The target is a DUF433 domain-containing protein from bacteria.

Target sequence: MTLAIVAEFAPLEANEDGVVLVGKTRVTLDTVVAVFNQGATAEEIAYRYPSLNLADIYATIAFYLKHQAEVEAYLQQRQQQAQEVRAMNQARFDPKGLRDRLLACRTEPEAC

Starting binder: MRKEMPEELKSMIYIIVLGNYENGSKSDMKRLKKMSDEKLIEIGLYVLDNPGKDLTEEEFEKFQ

Here is the predicted structure of the unmutated complex.
């Protein structure tokens, strides 16, 4: 019997918002790449994110290393969008005021 | 006063949490809407106390 060598797709799929998820889980490509770049092994990632199987983690890392420019551009766009949302929320809401309101609401429900 | 958190306050929490949540999808709005008022307050405070930090799926699950 000869081992068949076949092409396999990376276990990556964008959700309805365009966020790339790993292995049909809720764990993002962003998370796996970030933790890998911090020095984690695939085995450490699997321990920390039990919904991921090890093969999908290795396949994701391999995809990242092979397509690094594209993945980094995607991640940079995601970070820019996140920063824009935070700035818009800050302009739309007073963060200290909202925090104080939540603290009061927690302690005194009629203060909500 | 009201026994329940006002809808506009809940909406502010939904906006800040989803804006900082790494998965950022409409299905996560449904998960937030199922949370108790107490849990919404806690996740909102957590996000506000950790500016500039993305909320991870692991962290989100801790408030469920």
């Amino acid at each position: 019997m000869t081992l068949a060598i076949v092409a396999e797709f990376a276990p990556l799929e964008a959700n309805e918002d365009g966020v790339v998820l790993v292995g049909k889980t809720r764990v993002t490509l962003d998370t796996v790449v970030a933790v890998f770049n911090q020095g984690a092994t695939a085995e450490e990632i699997a321990y920390r994110y039990p919904s991921l199987n090890l093969a999908d983690i290795y396949a994701t890392i391999a995809f990242y290393l092979k397509h690094q420019a594209e993945v980094e551009a995607y991640l940079q766009q995601r970070q820019q969008q996140a920063q824009e949302v935070r700035a818009m929320n800050q302009a739309r809401f007073d963060p200290k005021g909202l925090r104080d309101r939540l603290l009061a609401c927690r302690t005194e429900p009629e203060a909500c | 006063m009201r026994k329940e958190m006002p809808e506009e306050l809940k909406s502010m929490i939904y906006i800040i949490v989803l804006g900082n949540y790494e998965n950022g999808s409409k299905s996560d709005m449904k998960r937030l809407k199922k949370m108790s008022d107490e849990k919404l307050i806690e996740i909102g405070l957590y996000v506000l106390d950790n500016p500039g930090k993305d909320l991870t799926e692991e962290e989100f699950e801790k408030f469920q």

All structures and outcomes below are computed predictions, plausible but not verified by measurement.

## Mutant 1

In the starting binder, the first parent, Arg31 lies against target Arg26, and Leu45 against target Arg99, Leu102, Leu103 and Arg106. What would you expect arginine 31 to histidine and leucine 45 to phenylalanine to do to binding?

Result: They are predicted to weaken it, and no reliable pose emerges. The phenyl ring may crowd a site that suits leucine, though either replacement could be responsible.

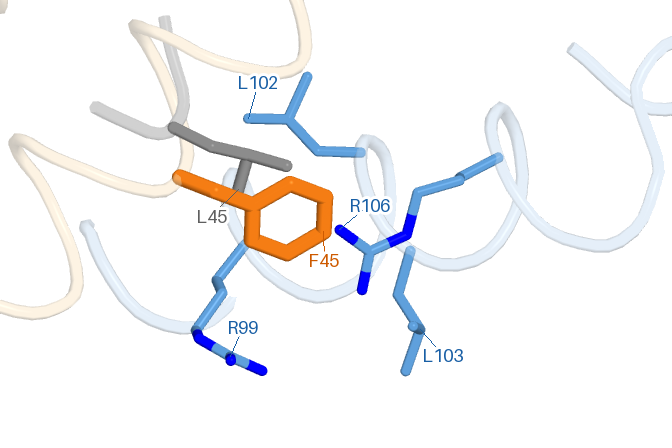
Leucine 45 to phenylalanine, with the old side chain gray, the new one orange, and target Arg99, Leu102, Leu103 and Arg106 blue. The close-ups each come from a single predicted structure, whose polar contacts are dashed; the text counts only contacts that most of the models share.

## Mutant 2

Binder Gly19 grazes target Ala82 and Val85, while Arg31 meets the like-charged target Arg26. With glycine 19 to tyrosine and arginine 31 to glutamine, is binding tightened or loosened?

Result: Loosened, according to the model, which cannot place the binder confidently. Tyrosine may be too large for the gap beside the target helix.

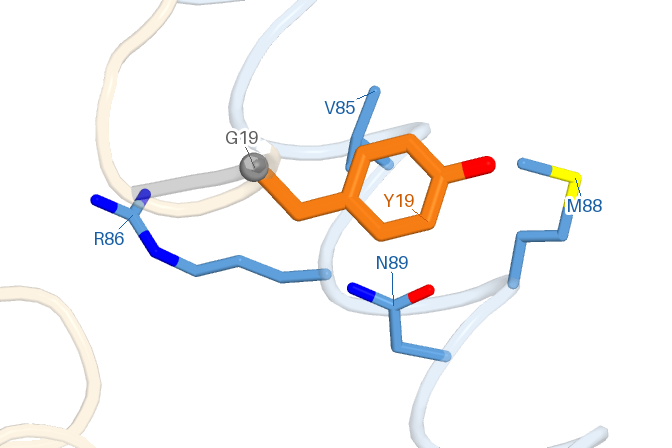
Glycine 19 to tyrosine, overlaid on the parent's pose, near target Val85, Arg86, Met88 and Asn89.

## Mutant 3

Leu9, in the binder's first helix, rests on target Arg101 and Leu102. Its loop residue Asn23 hydrogen-bonds to the backbone of target Arg26. Do leucine 9 to glutamine and asparagine 23 to glutamate make a better binder than the parent?

Result: No, it is predicted to be far poorer, with no dependable pose. Both nonpolar packing and the loop's hydrogen bond may suffer.

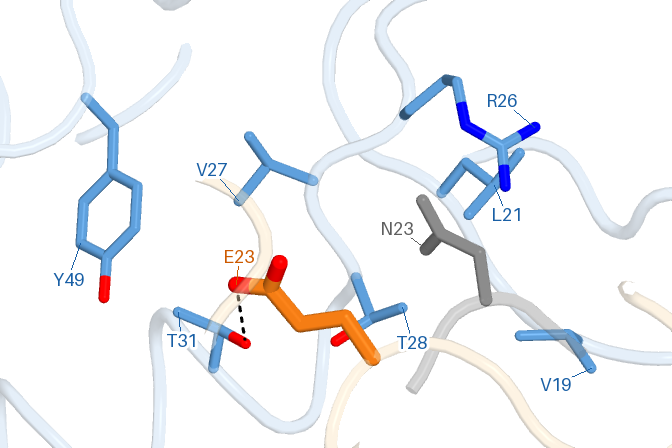
Asparagine 23 to glutamate, near target Val19, Leu21, Arg26 and Thr28.

## Mutant 4

Binder Leu9 covers target Arg101 and Leu102, and Arg31 touches target Arg26. What should leucine 9 to glutamate and arginine 31 to glutamine do to binding?

Result: Weaken it greatly, the model predicts, leaving the pose uncertain. Despite the nearby arginine, a charge probably sits badly against the target's leucine.

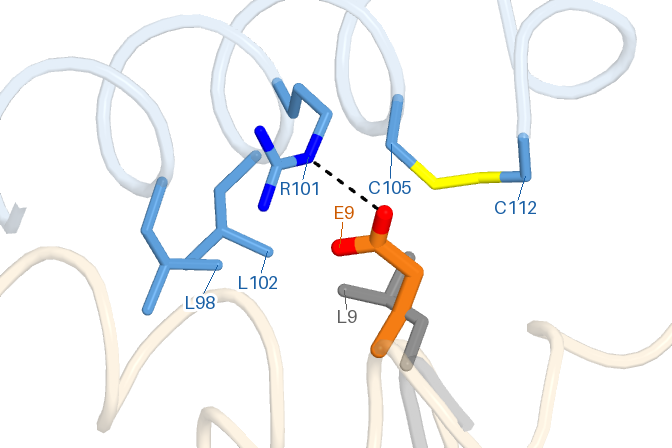
Leucine 9 to glutamate, near target Leu98, Arg101, Leu102 and Cys105.

## Mutant 5

On the binder's third helix, Ile41 contacts target Leu102, Cys105 and Arg106, and Leu48 contacts target Pro95, Leu98 and Arg99. Do isoleucine 41 to valine and leucine 48 to glutamate tighten or loosen binding?

Result: The prediction is looser binding, without a settled pose. Shortening one side chain and charging the other plausibly erodes this hydrophobic face.

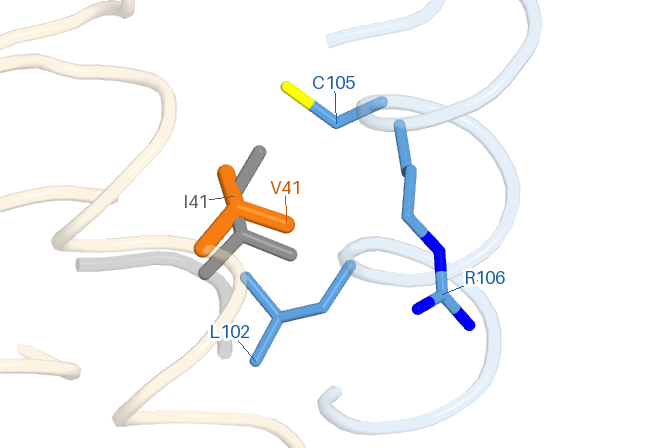
Isoleucine 41 to valine, beside target Leu102, Cys105 and Arg106.

## Mutant 6

Binder Leu9 meets target Arg101 and Leu102, and Asn23 bonds to the target backbone at Arg26. Do leucine 9 to tyrosine and asparagine 23 to serine give a better binder?

Result: No, a poorer one is predicted. Tyr9 touches target Arg101 and Cys105 but leaves Leu102, Ser23 makes only glancing contacts, and binder Glu8 loses its salt bridge to Arg101. The ring may displace neighbors, while serine may be too short.

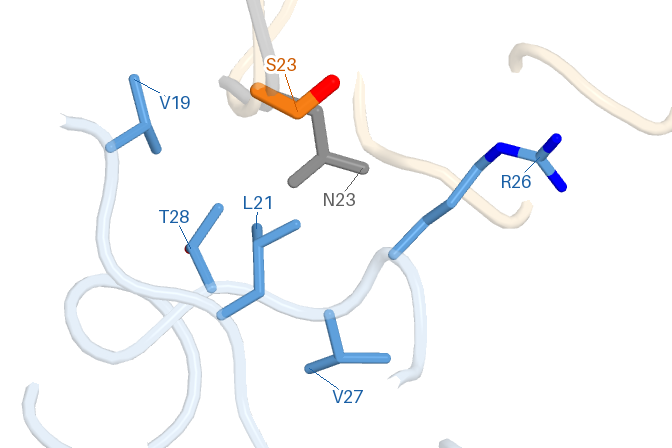
Asparagine 23 to serine, near target Val19, Leu21, Arg26 and Thr28.

## Mutant 7

Binder Ile15 leans on target Phe93, and Lys53 brushes target Arg86. What, if anything, would isoleucine 15 to glutamate and lysine 53 to arginine do to binding?

Result: Little change is predicted, so the parent stays. Glu15 keeps the Phe93 contact and forms a salt bridge with target Arg92, while Arg53 finds no lasting partner. Binder Asn20 loses its hydrogen bond to Arg86, perhaps offsetting the gain.

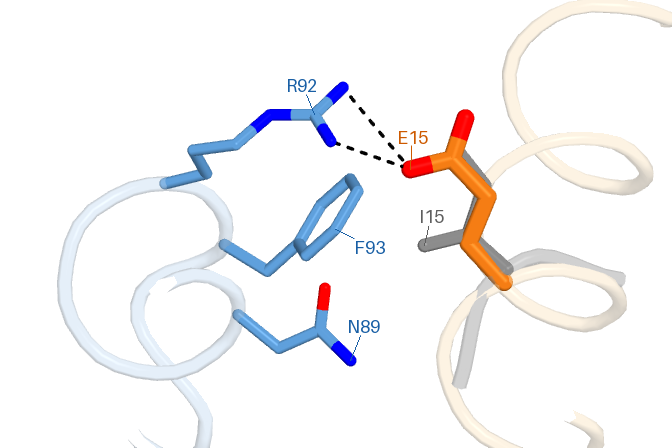
Isoleucine 15 to glutamate, beside target Asn89, Arg92 and Phe93.

## Mutant 8

In the binder's loops, Gly24 skims target Asp17 and Val19, and Asp54 forms a salt bridge with target Arg86. With glycine 24 to alanine and aspartate 54 to lysine, is binding tighter or looser?

Result: Looser in the model, with no trustworthy placement. Lysine may repel Arg86, and alanine may strain a turn.

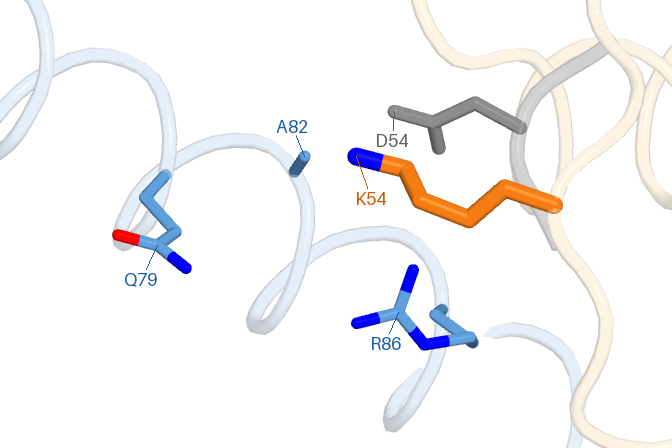
Aspartate 54 to lysine, near target Gln79, Ala82 and Arg86.

## Mutant 9

Binder Asp54 pairs with target Arg86, and Glu57, in the fourth helix, touches target Arg26. Do aspartate 54 to asparagine and glutamate 57 to leucine improve on the parent?

Result: No, they are predicted to be on par with it, and neither is kept. Asn54 hydrogen-bonds to Arg86, Leu57 contacts target Arg26 and Val27, and binder Glu61 gains a salt bridge to Arg26. These may compensate for the lost charge pair.

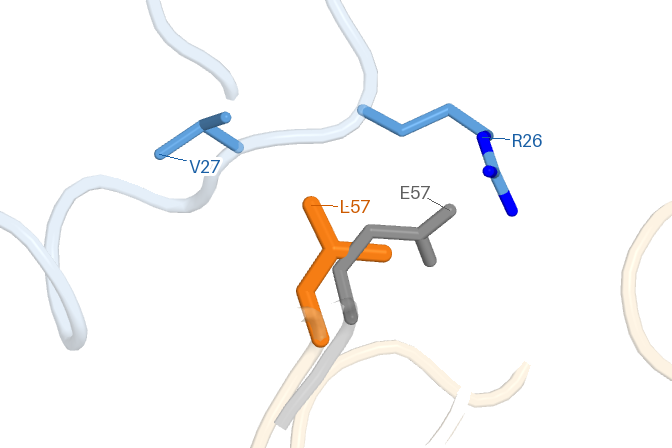
Glutamate 57 to leucine, beside target Arg26 and Val27.

## Mutant 10

Binder Leu45 nestles among target Arg99, Leu102, Leu103 and Arg106, and Glu57 meets target Arg26. What would you expect from leucine 45 to phenylalanine and glutamate 57 to aspartate?

Result: Much weaker predicted binding, and no reliable pose. Together with mutant 1, this suggests that phenylalanine fits poorly here, although it is never tested alone.

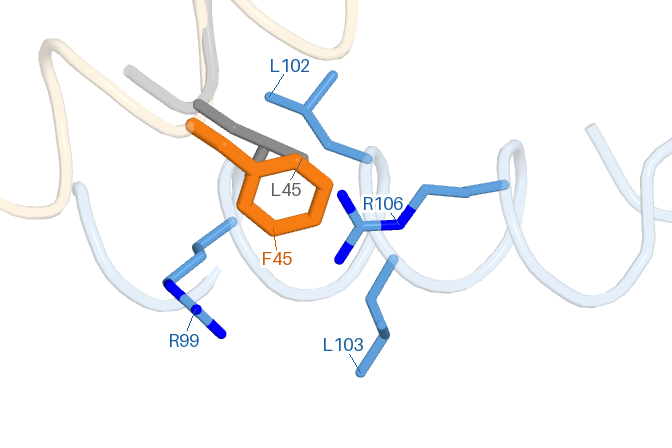
Leucine 45 to phenylalanine, among target Arg99, Leu102, Leu103 and Arg106.

## Mutant 11

Binder Asn20 hydrogen-bonds to target Arg86, and the backbone of Lys26 to target Asp17. Do asparagine 20 to aspartate and lysine 26 to isoleucine tighten or loosen binding?

Result: They loosen it in the prediction. Asp20 gains a salt bridge to Arg86, but Ile26 loses the Asp17 bond, and binder Glu22 now lies near the like-charged target Asp30. Those costs may outweigh the new bridge.

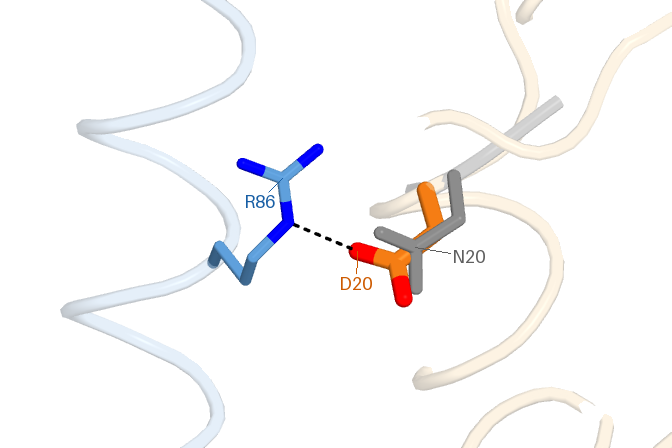
Asparagine 20 to aspartate, beside target Arg86.

## Mutant 12

Binder Ile15 rests on target Phe93, while its loop residue Pro51 has no steady target contact. Do isoleucine 15 to glutamate and proline 51 to leucine make a better binder?

Result: Yes, by prediction, and this becomes the parent. Glu15 again pairs with target Arg92 and touches Phe93. Leu51 lies against target Pro95, and its backbone hydrogen-bonds to target Arg86, although binder Asn20 loses its own bond there. The tie in mutant 7 hints that Leu51 matters, but its effect is not isolated.

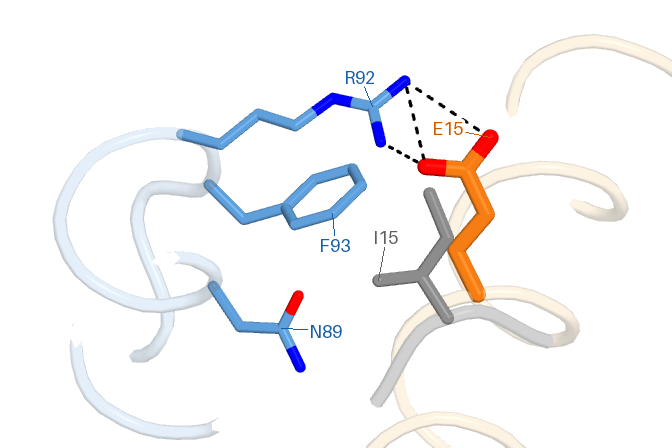
Isoleucine 15 to glutamate, with target Asn89, Arg92 and Phe93.

## Mutant 13

Binder Ser27 lightly touches target Glu16 and Arg26, and Ile41 sits against target Leu102, Cys105 and Arg106. How should serine 27 to tryptophan and isoleucine 41 to tyrosine affect binding?

Result: They are expected to weaken it. Trp27 contacts target Asn15 and Arg26, and Tyr41 keeps isoleucine's partners, but binder Leu45 loses Arg106. The bulky rings may disturb existing packing even as new contacts form.

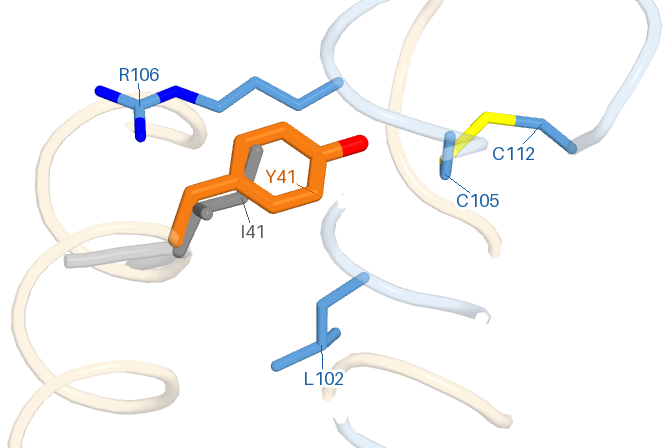
Isoleucine 41 to tyrosine, near target Leu102, Cys105, Arg106 and Cys112.

## Mutant 14

Binder Gly19 now grazes target Val85 and Asn89, and Asn23 hydrogen-bonds with target Asn15 and Arg26. With glycine 19 to histidine and asparagine 23 to threonine, is binding tightened or loosened?

Result: Loosened, as modelled. His19 hydrogen-bonds to target Arg86 and Asn89, but binder Asp54 loses its Arg86 salt bridge. Thr23 touches target Arg26 and Thr28 without asparagine's hydrogen bonds. The losses seem to dominate.

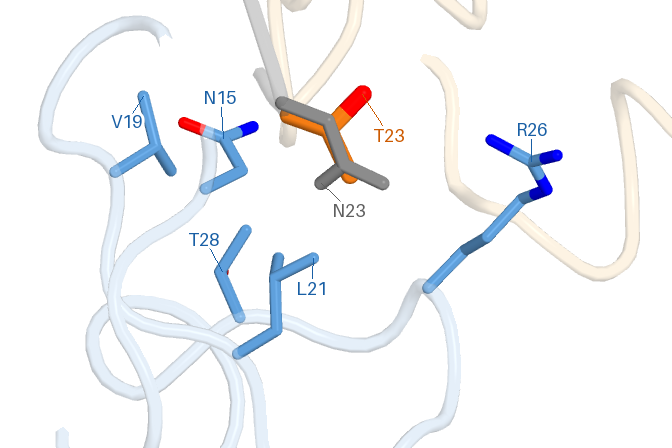
Asparagine 23 to threonine, near target Asn15, Arg26 and Thr28.

## Mutant 15

Binder Leu18, in the first helix, has no regular target partner, and Lys53 only brushes target Arg86. Do leucine 18 to alanine and lysine 53 to arginine yield a better binder?

Result: No, a far poorer one is predicted, with its pose unresolved. The parent's sparse contacts at these positions do not explain the drop.

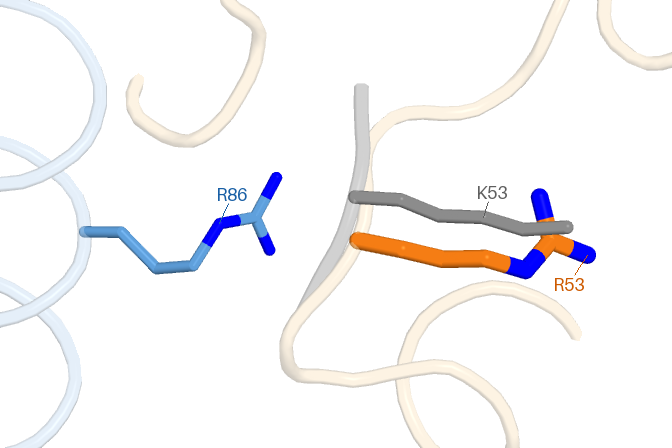
Lysine 53 to arginine, near target Arg86.

## Mutant 16

Binder Asn23 bonds with target Asn15 and Arg26, and binder Arg31 also touches Arg26. What would asparagine 23 to leucine and arginine 31 to glutamine do to binding?

Result: Weaken it sharply, the model predicts, with no convincing pose. Leucine's side chain cannot hydrogen-bond to the target backbone, though Gln31, also present in mutants 2 and 4, may share the blame.

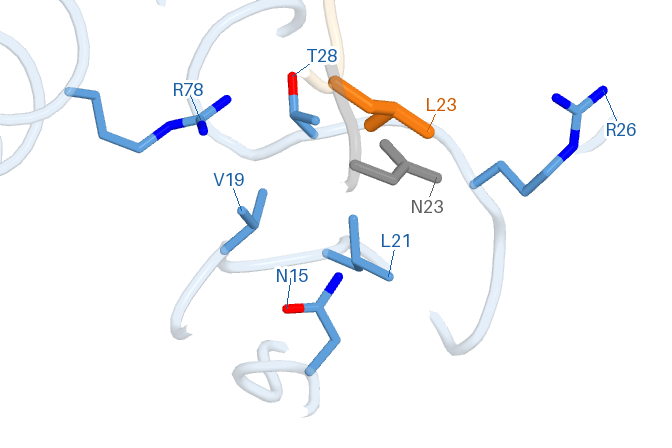
Asparagine 23 to leucine, near target Asn15, Arg26, Thr28 and Arg78.

## Mutant 17

Binder Leu18 makes no lasting target contact, while Asp28, in the second helix, forms a salt bridge with target Arg26. Do leucine 18 to alanine and aspartate 28 to alanine tighten or loosen binding?

Result: They are predicted to tighten it greatly, and this becomes the parent. Neither alanine steadily touches the target, but binder Lys30 gains a salt bridge to target Glu16. Alanine may stabilize or reseat the second helix, though the contacts hardly explain so large a gain. Since Ala18 also appears in mutant 15, its effect may depend on its partner.

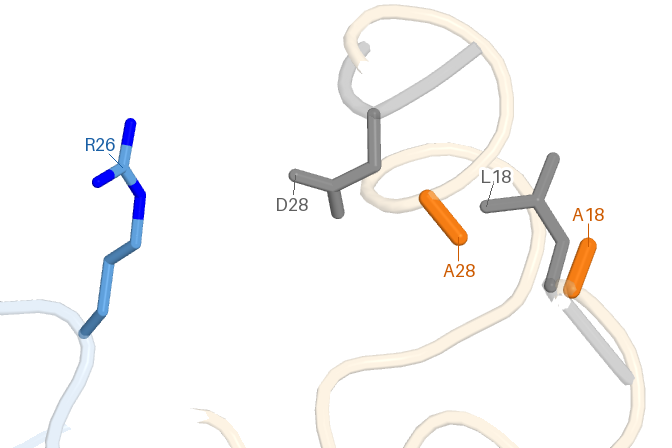
Aspartate 28 to alanine and leucine 18 to alanine, with target Arg26.

## Mutant 18

Near the binder's ends, Met1 has no stable target contact and Glu61 just reaches target Arg26. Do methionine 1 to glutamine and glutamate 61 to asparagine make a better binder?

Result: No, predicted binding is on par, and the parent stays. Neither new residue holds the target, which suggests that both positions are peripheral.

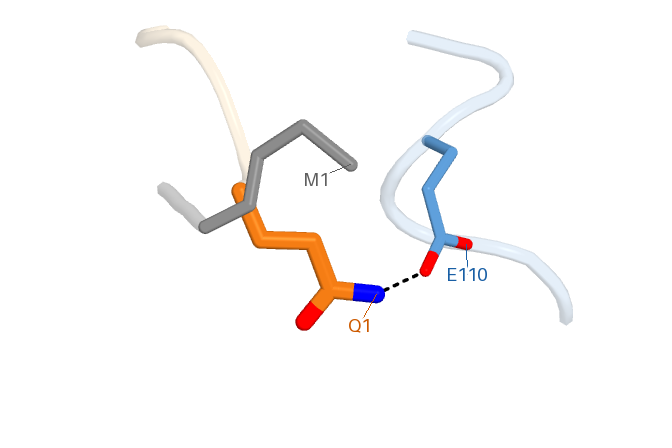
Methionine 1 to glutamine, with target Glu110.

## Mutant 19

Binder Ile16 touches target Phe93, and Lys26 lies against target Glu16 and Asp17. What would you expect isoleucine 16 to tyrosine and lysine 26 to arginine to do?

Result: Little to predicted binding, so neither is kept. Tyr16 packs more widely and hydrogen-bonds to the target backbone at Asn89 and Phe93. The new arginine forms a salt bridge with Asp17, while binder Arg31 loses its packing against target Arg26. The contacts leave the lack of improvement unexplained.

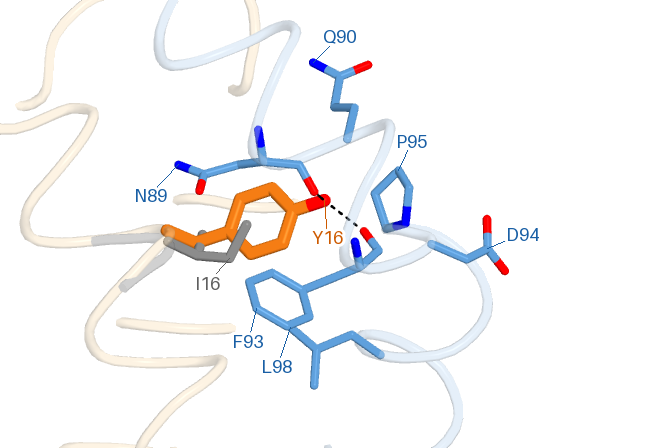
Isoleucine 16 to tyrosine, near target Asn89, Gln90, Phe93, Pro95 and Leu98.

## What the predictions favor

The best design is mutant 17, predicted to bind far better than the start. It carries isoleucine 15 to glutamate, leucine 18 to alanine, aspartate 28 to alanine and proline 51 to leucine.

Final binder: MRKEMPEELKSMIYEIVAGNYENGSKSAMKRLKKMSDEKLIEIGLYVLDNLGKDLTEEEFEKFQ

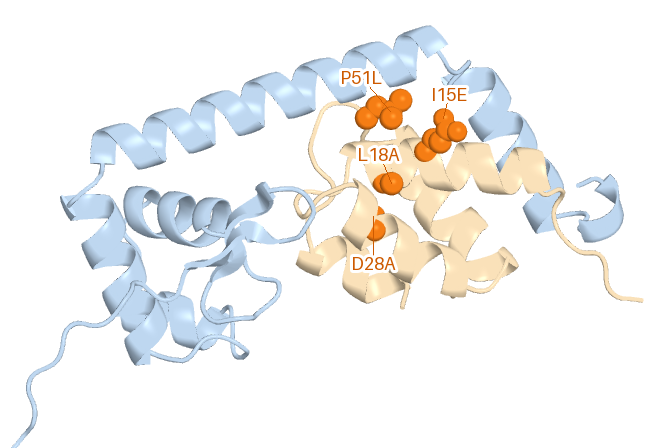
The final complex, with the target pale blue, the binder pale orange and the side chains that differ from the start as orange spheres.

Because every mutant pairs two replacements, preferences at single positions are inferences. The predictions favor medium-sized aliphatic side chains at binder positions 9, 41, 45 and 48, along the target's helical stretch from Pro95 to Arg106, with Leu51 extending that surface. Binder Met12, Ile13 and Ile16 add nonpolar packing around target Phe93, Leu98 and Leu102.

Around this core, the favored design matches charges. Binder Glu8, Glu15, Glu42, Asp49 and Asp54 meet target Arg101, Arg92, Arg106, Arg99 and Arg86 respectively, and binder Lys30 meets target Glu16. Near target Asn15, Asp17 and Arg26, the predictions favor asparagine at binder position 23 and lysine or arginine at 26. They also favor alanine at 28 together with alanine at 18, even at the cost of a salt bridge.

They disfavor mutants with polar or charged residues at binder positions 9 or 48, rings at 9, 19, 27, 41 or 45, lysine at 54, or any tested replacement of Asn23 or Arg31. Added contacts alone do not ensure better predicted binding, so the safest course is to preserve the aliphatic packing and the loop's hydrogen bonds.